The target is a glyoxalase/bleomycin resistance protein/dioxygenase from Spirochaetota.

Target sequence: MKFCWTTLHVNNMEESFDFYTRIVGLEVDSRLKPNESYEIVFLGSQDTKIELICDSKNEKKEYGKDISIGFEVRSLDDTIQILREESIEIVEGPVQPNPKTRFIIALDPNGMRIQFVERSL

Starting minibinder sequence: GEENEEEERMRLEDGKGRKYTGVLERDDDSNEVKIRILDENGDELAMMYVENATQPELYWAVMMLFQDALEEQQ

Computed backbone of the complex, before any changes:
């Protein structure tokens, strides 16, 4: 078995697309827009991807606190600076659970918890 | 006299912003849907048949066929 992708049903495709491409830095893999009310986007250049699905049924999504999606970054301090400049909410951290690992948790446009983690060595 | 075929077209884009078309073709005589991926010139890149699929399952199938077609172009 391989972990292929995680699917997020999002409230606004443009906002979520901007967050995951420009802020997180994921490359676009493919887009499908069957009509003006439905869109599917796959993001990521490697084996594991994020799938975004937007349907015009405009219910606010609630992902809860018991799930998060992690992205490894080269510099957590640089990431924190970008998030602050973009007015993106950081809800936990910086936390250093061991000498080689630091992380924060921020919220995506839908309220999904995103963990940005820096690993040394 | 037209054949009882229904066609639905949808926009596709790859990671470089190149445009393609997904096509769903239905035949009233069967529960089978033909899925085609067309390039920007209308030439067929890929095709498959799907049976007994819901509309969201058809969208998923179009996306999977498209991704496979892109990998074959490498």
């Amino acid at each position: 078995m391989k972990f292929c992708w995680t699917t997020l049903h999002v409230n606004n495709m443009e906002e979520s697309f901007d967050f995951y491409t420009r802020i997180v830095g994921l490359e676009v893999d493919s887009r499908l827009k069957p009509n003006e009310s439905y869109e599917i986007v796959f993001l990521g250049s490697q084996d594991t991807k994020i799938e975004l699905i937007c349907d015009s049924k405009n219910e606010k999504k609630e992902y809860g606190k018991d799930i998060s999606i992690g992205f490894e970054v080269r510099s957590l301090d640089d990431t924190i600076q970008i998030l602050r400049e973009e007015s993106i909410e950081i809800v936990e951290g910086p936390v250093q659970p061991n000498p080689k690992t630091r992380f924060i948790i921020a919220l995506d446009p839908n309220g999904m918890r995103i963990q940005f983690v820096e690993r040394s060595l | 006299g037209e054949e009882n075929e229904e066609e639905e077209r949808m926009r596709l884009e790859d990671g470089k912003g190149r445009k393609y078309t997904g096509v769903l073709e239905r035949d009233d005589d069967s529960n089978e849907v033909k899925i085609r991926i067309l390039d920007e010139n209308g030439d067929e890149l890929a095709m498959m048949y799907v049976e007994n699929a819901t509309q969201p399952e058809l969208y998923w199938a179009v996306m999977m066929l498209f991704q496979d077609a892109l990998e074959e172009q490498q």

All structures and binding effects described here were predicted by computation, not measured.

The first design combined E13D and D14Y in the binder's first strand and scored below the starting sequence, which remained the baseline. Asp13 kept the backbone hydrogen bond that Glu13 had made with the target's Arg31, while Tyr14, like Asp14, only grazed the target. The binder's Arg11 lost its salt bridge to target Glu36, although its Trp60 gained a hydrogen bond to target Glu51.

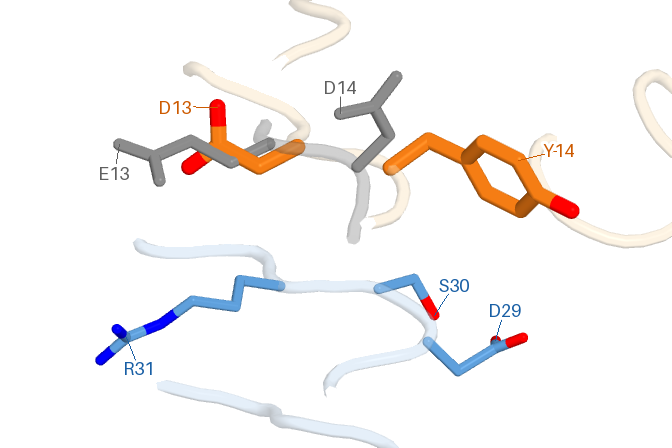
E13D and D14Y near target Asp29, Ser30 and Arg31, with old side chains in gray, new ones in orange and target residues in blue. Throughout, dashed lines are the polar contacts of just the one model drawn; the text goes by what most predictions agree on, which may be fewer bonds.

With Y59H and L70R, both in the binder's helix, predicted affinity fell. His59 lay against the target's Pro34 and Tyr38, as Tyr59 had. Arg70 formed a salt bridge and a hydrogen bond with target Asp29, which Leu70 had hardly reached. The contacts alone did not explain the decline, though the smaller, more polar histidine may have covered the target's rings less well.

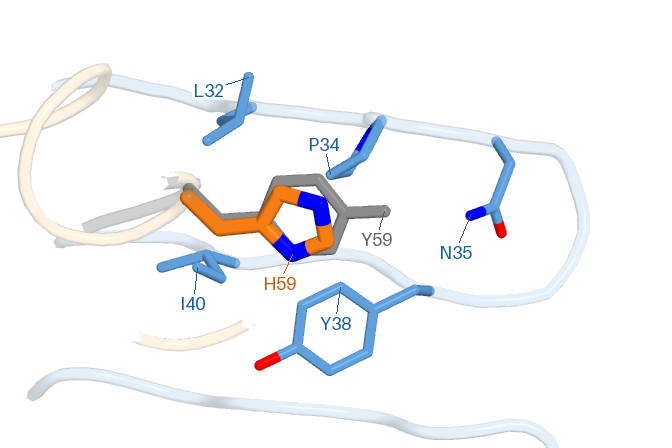
Y59H among target Leu32, Pro34, Asn35, Tyr38 and Ile40.

Pairing R9K with E13D in the first strand gave a design that scored far below the baseline. Binder residue 9 remained at the fringe of target Pro34, and Asp13 kept its backbone bond to target Arg31. However, the binder's Gly15 lost its backbone hydrogen bond to target Asp29, and the Arg11 salt bridge again disappeared. The pairing of binder and target strands may have frayed at one end.

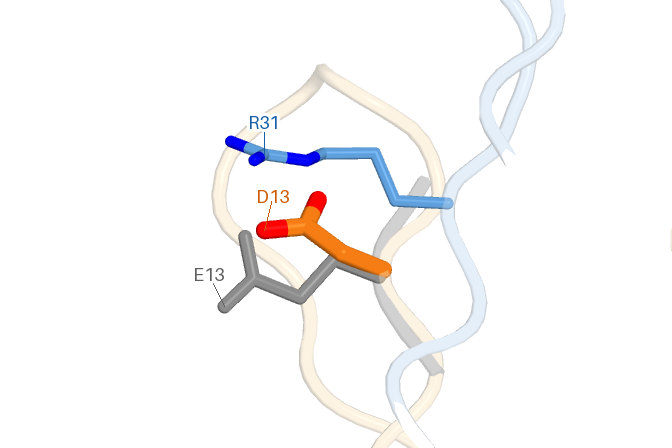
E13D beside target Arg31.

Predicted affinity fell sharply with the helix substitutions F66Y and Q67M. Tyr66 rested on the target's Ser30 as Phe66 had, while Met67 exchanged glutamine's hydrogen bond to Ser30 for contact with target Phe42. The binder's Arg11 also lost its salt bridge. These modest shifts did not clearly account for so large a drop, and neither substitution could be singled out.

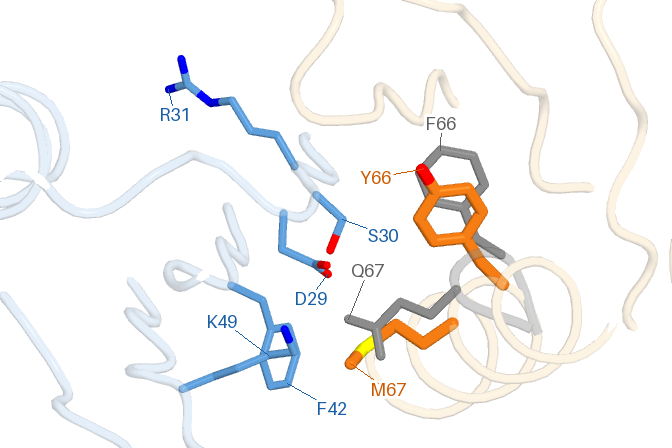
F66Y and Q67M with target Asp29, Ser30, Arg31, Phe42 and Lys49.

A design carrying R11S in the strand and M63A in the helix also scored far below the baseline. Met63 had stretched across the target's Ser30, Arg31, Leu32, Ile40 and Phe42, whereas alanine only brushed Leu32 and Phe42, probably leaving a largely hydrophobic patch underfilled. Ser11 kept the backbone bond to target Lys33 but lacked arginine's salt bridge. The binder's Gln67 lost its hydrogen bond to target Ser30 as well.

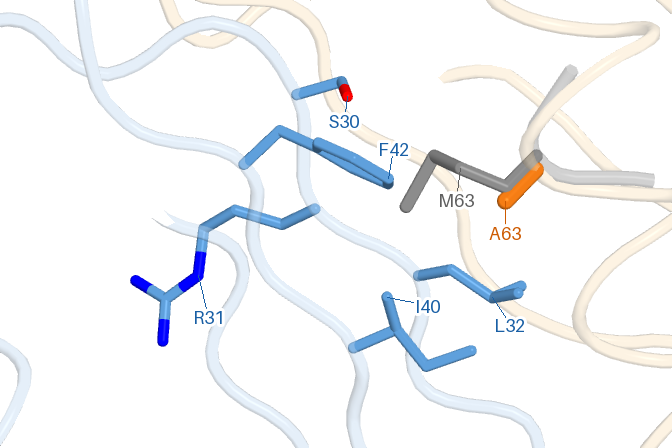
M63A facing target Ser30, Arg31, Leu32, Ile40 and Phe42.

W60Q and Q67R, both in the helix, raised predicted affinity, and this design became the baseline. Trp60 had leaned on the target's Trp5; Gln60 instead hydrogen-bonded to target Glu51. Arg67 gave up glutamine's bond to target Ser30 but formed a salt bridge with Asp29 and lay against Phe42. An amide suits a neighboring carboxylate, and arginine offers both a charged tip and a nonpolar stem, so either change could have helped.

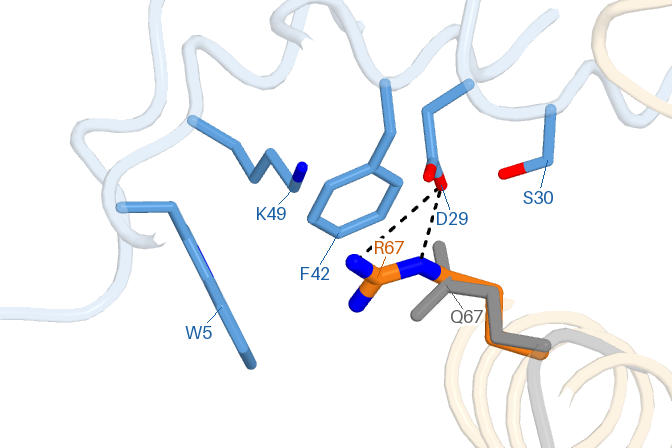
Q67R with target Trp5, Asp29, Ser30, Phe42 and Lys49.

The next design, R11D with M47S, scored about level with the baseline and was not kept. Asp11 preserved the backbone hydrogen bond to target Lys33. It lost arginine's salt bridge to target Glu36 and its packing against Lys33, but also removed a positive charge from beside that lysine, so the effects may have offset each other. Binder residue 47, in the fourth strand, had no lasting contact with the target as either methionine or serine.

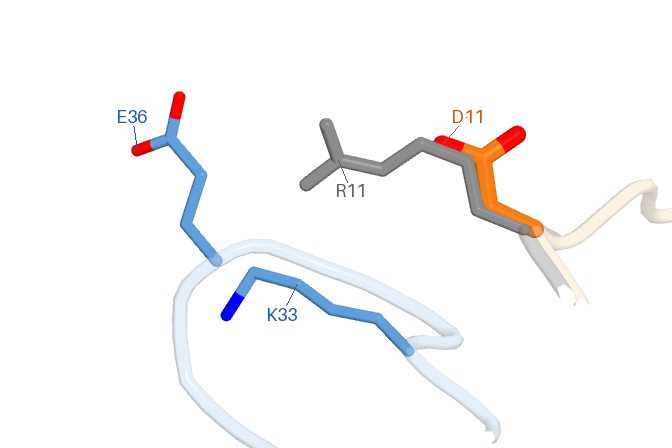
R11D beside target Lys33 and Glu36.

When D14Y in the strand was combined with Y59Q in the helix, predicted affinity fell steeply. No reliable binding arrangement emerged, so the new contacts could not be read. In the baseline, Asp14 had been peripheral, while Tyr59 lay on the target's Pro34 and Tyr38 and hydrogen-bonded to its Asn35. Losing that aromatic ring was a plausible cause, although Tyr14 had also appeared in an earlier design that scored lower.

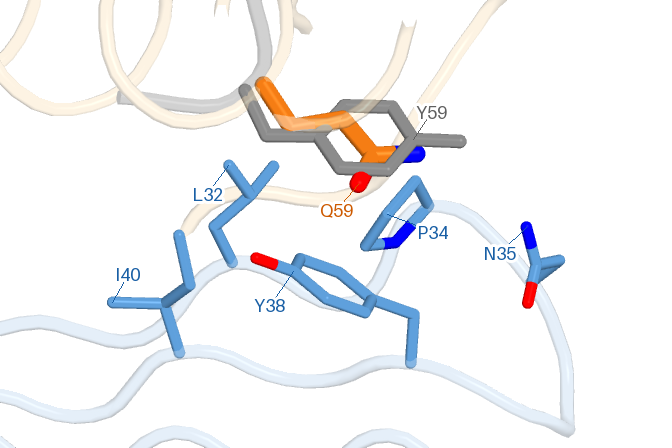
Y59Q with target Leu32, Pro34, Asn35, Tyr38 and Ile40.

D14T together with F66H scored below the baseline. On the strand, Thr14 skimmed the target's Asp29 and Ser30 just as aspartate had. On the helix, His66 made only slight contact with Ser30, where phenylalanine had sat snugly, and the binder's Arg11 lost its salt bridge. The smaller, polar ring may have covered this part of the target less effectively.

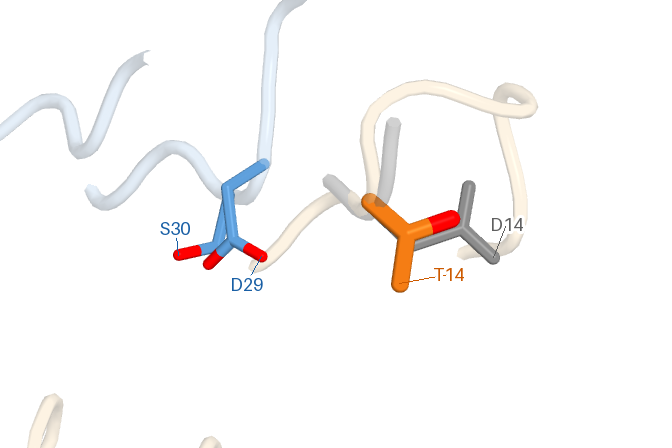
D14T near target Asp29 and Ser30.

D14R and M63D brought a large fall in predicted affinity. The binder could not be placed on the target with confidence. The strand substitution reversed a charge at the margin of the interface, while the helix substitution put a short, charged side chain where methionine had covered target Leu32, Ile40 and Phe42. Burying a carboxylate against such residues is costly, which made Asp63 the likelier cause.

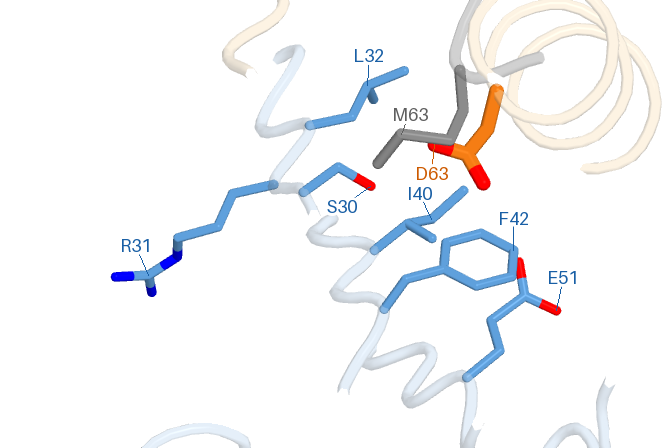
M63D with target Ser30, Arg31, Leu32, Ile40, Phe42 and Glu51.

The design with L12A in the strand and R67M in the helix scored above the baseline and replaced it, with Gln60 carried along. Leu12 had pressed on the target's Leu32, whereas Ala12 only lightly met Arg31 and Leu32. Met67 stayed against target Phe42 without arginine's salt bridge to Asp29. The lost contacts did not explain the gain; perhaps alanine let the strand settle more comfortably, or methionine better suited the aromatic surface. Met67 had earlier scored poorly alongside Tyr66, so any benefit would depend on the rest of the binder.

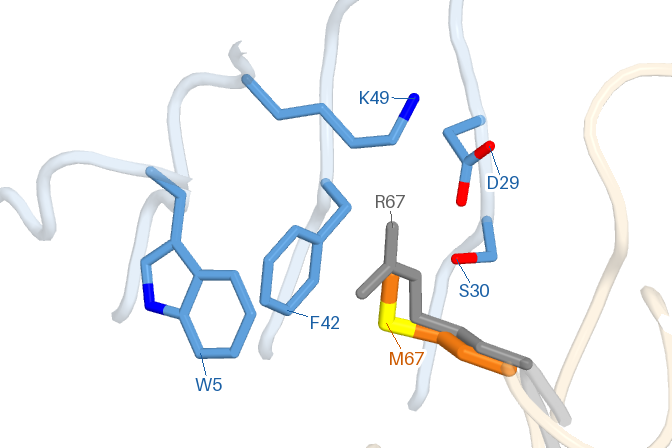
R67M with target Trp5, Asp29, Ser30, Phe42 and Lys49.

Predicted affinity fell a long way with A12I and M63V. Ile12 restored the strand's packing against target Leu32. Val63 still met the target's Leu32, Ile40 and Phe42 but no longer reached Ser30 or Arg31. The binder's Met64 also came away from target Phe42, while Met67 picked up contact with target Lys49. Valine is shorter than methionine and less favorable in a helix, and either property could have contributed.

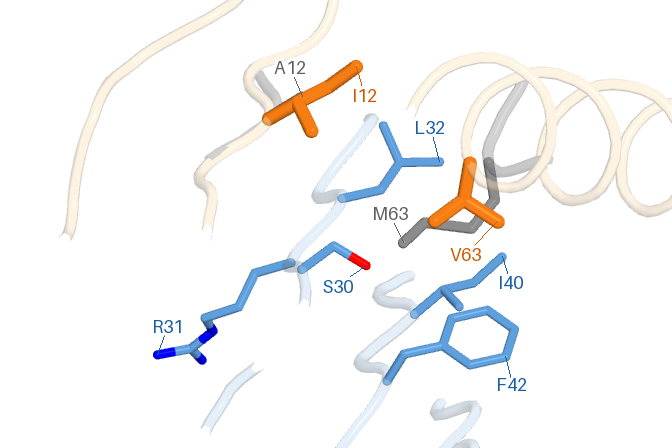
A12I and M63V with target Ser30, Arg31, Leu32, Ile40 and Phe42.

R9E and A12L, both in the first strand, scored below the baseline. Glu9, like arginine, remained at the edge of target Pro34. Leu12 regained its contact with target Leu32, and the binder's Met67 again reached target Lys49. The added packing did not translate into a better design, consistent with a preference for a small residue at position 12, though the charge reversal at position 9 could equally have been responsible.

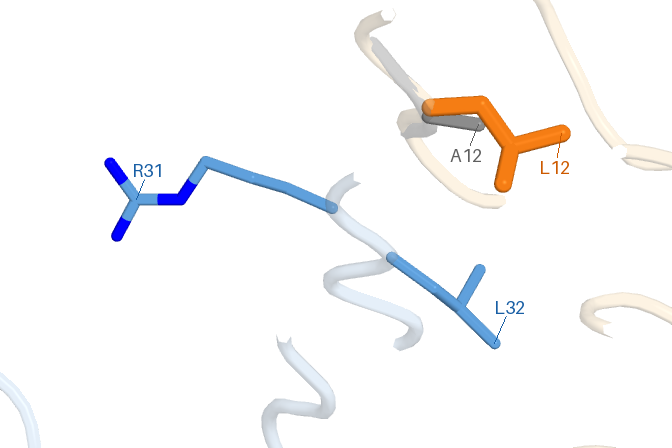
A12L beside target Arg31 and Leu32.

Combining Q60H with M63A in the helix lowered predicted affinity. His60 kept the hydrogen bond to target Glu51 and also rested against that residue. Ala63 met the target's Leu32 and Ile40 but lacked methionine's reach to Ser30, Arg31 and Phe42. Since the polar contact survived, the reduced coverage at position 63 seemed the more likely explanation.

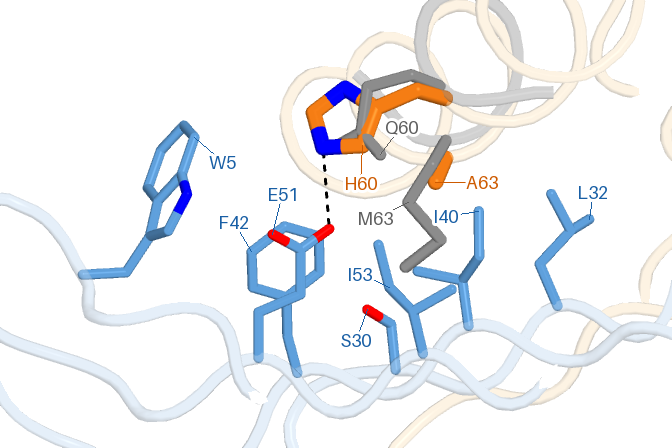
Q60H and M63A with target Trp5, Ser30, Leu32, Ile40, Phe42, Glu51 and Ile53.

A design with E13K and D14G in the first strand scored far below the baseline. Its position on the target was too uncertain to assign contacts. Glu13 had been bonded through its backbone to target Arg31, and Asp14 had lain near target Asp29 and Ser30. Lysine may have been repelled by the arginine, and glycine's flexibility may have loosened the strand needed for pairing.

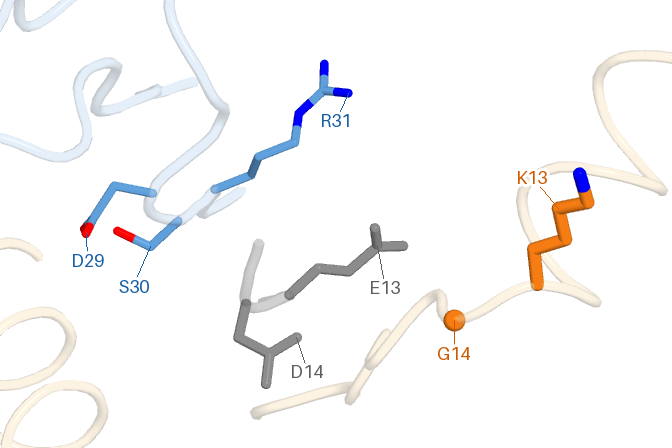
E13K and D14G, overlaid on the earlier design's pose, with target Asp29, Ser30 and Arg31.

With A12Y in the strand and Q60L in the helix, predicted affinity fell markedly. Tyr12 lay against the target's Ser30 and Leu32, and Leu60 traded the hydrogen bond to target Glu51 for contact with Trp5 and Phe42. Meanwhile, binder Phe66 lost its hold on target Ser30, and binder Tyr59 lost its bond to target Asn35. The bulky Tyr12 may have crowded Phe66, while leucine offered Glu51 no polar partner.

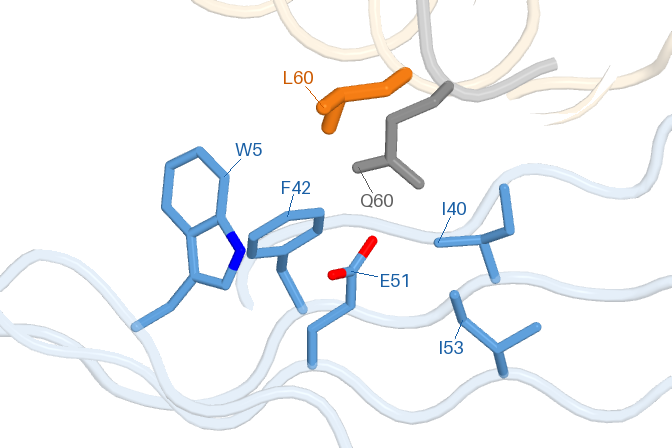
Q60L with target Trp5, Ile40, Phe42, Glu51 and Ile53.

The helix substitutions P56Y and Q60L scored far below the baseline. Pro56 had only grazed the target's Tyr38, whereas Tyr56 settled against target Ile53. Leu60 sat loosely near target Glu51 and could not hydrogen-bond to it. Both leucine designs thus pointed to a cost of losing that bond, although removing a proline near the start of the helix may also have mattered here.

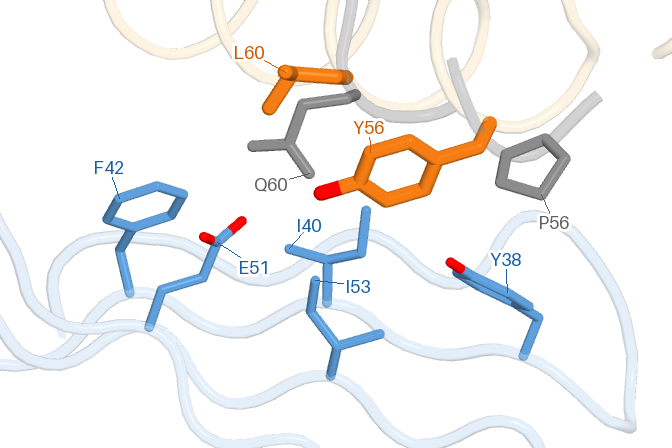
P56Y and Q60L with target Tyr38, Ile40, Phe42, Glu51 and Ile53.

The best design overall differed from the start by L12A, W60Q and Q67M. It scored far above the starting sequence, and its interface was modelled with confidence.

Final minibinder sequence: GEENEEEERMRAEDGKGRKYTGVLERDDDSNEVKIRILDENGDELAMMYVENATQPELYQAVMMLFMDALEEQQ

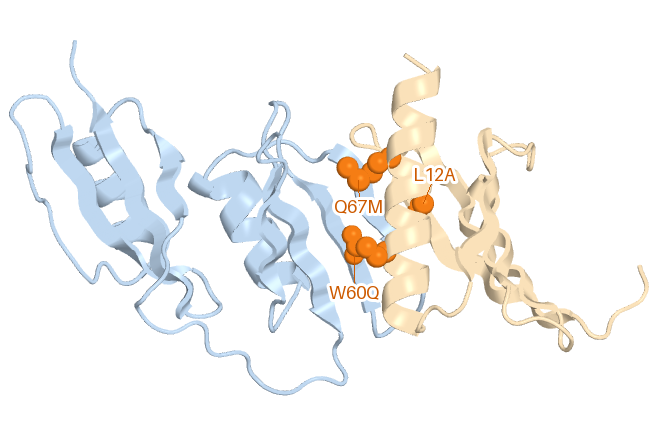
The whole final complex, with the target in pale blue, the binder in pale orange and the side chains that differ from the start as orange spheres.

The predictions favored a binder that paired a strand with the target's edge and laid a helix across the neighboring sheet. Binder Arg11, Glu13 and Gly15 made backbone hydrogen bonds to target Lys33, Arg31 and Asp29, respectively. Binder Met10 and Val62 supplied nonpolar cover for target Leu32, and Met64 for target Trp5 and Phe42. The clearest side-chain preference was for long, flexible, hydrophobic Met63 over target Leu32, Ile40 and Phe42, since every design with alanine, valine or aspartate there scored lower. Also favored were aromatic Tyr59 against target Pro34 and Tyr38, Phe66 over target Ser30, Met67 against target Phe42, a hydrogen-bond donor such as Gln60 facing target Glu51, and a small residue at binder position 12.

The predictions argued against shortening or charging binder residue 63, adding bulk at 12, placing leucine at 60, replacing Tyr59 or Phe66, and altering Glu13 or Asp14. Salt bridges to target Asp29 and Glu36 appeared dispensable, and extra contacts alone did not ensure higher predicted affinity. Because substitutions were always made in pairs, each of these preferences remained an inference.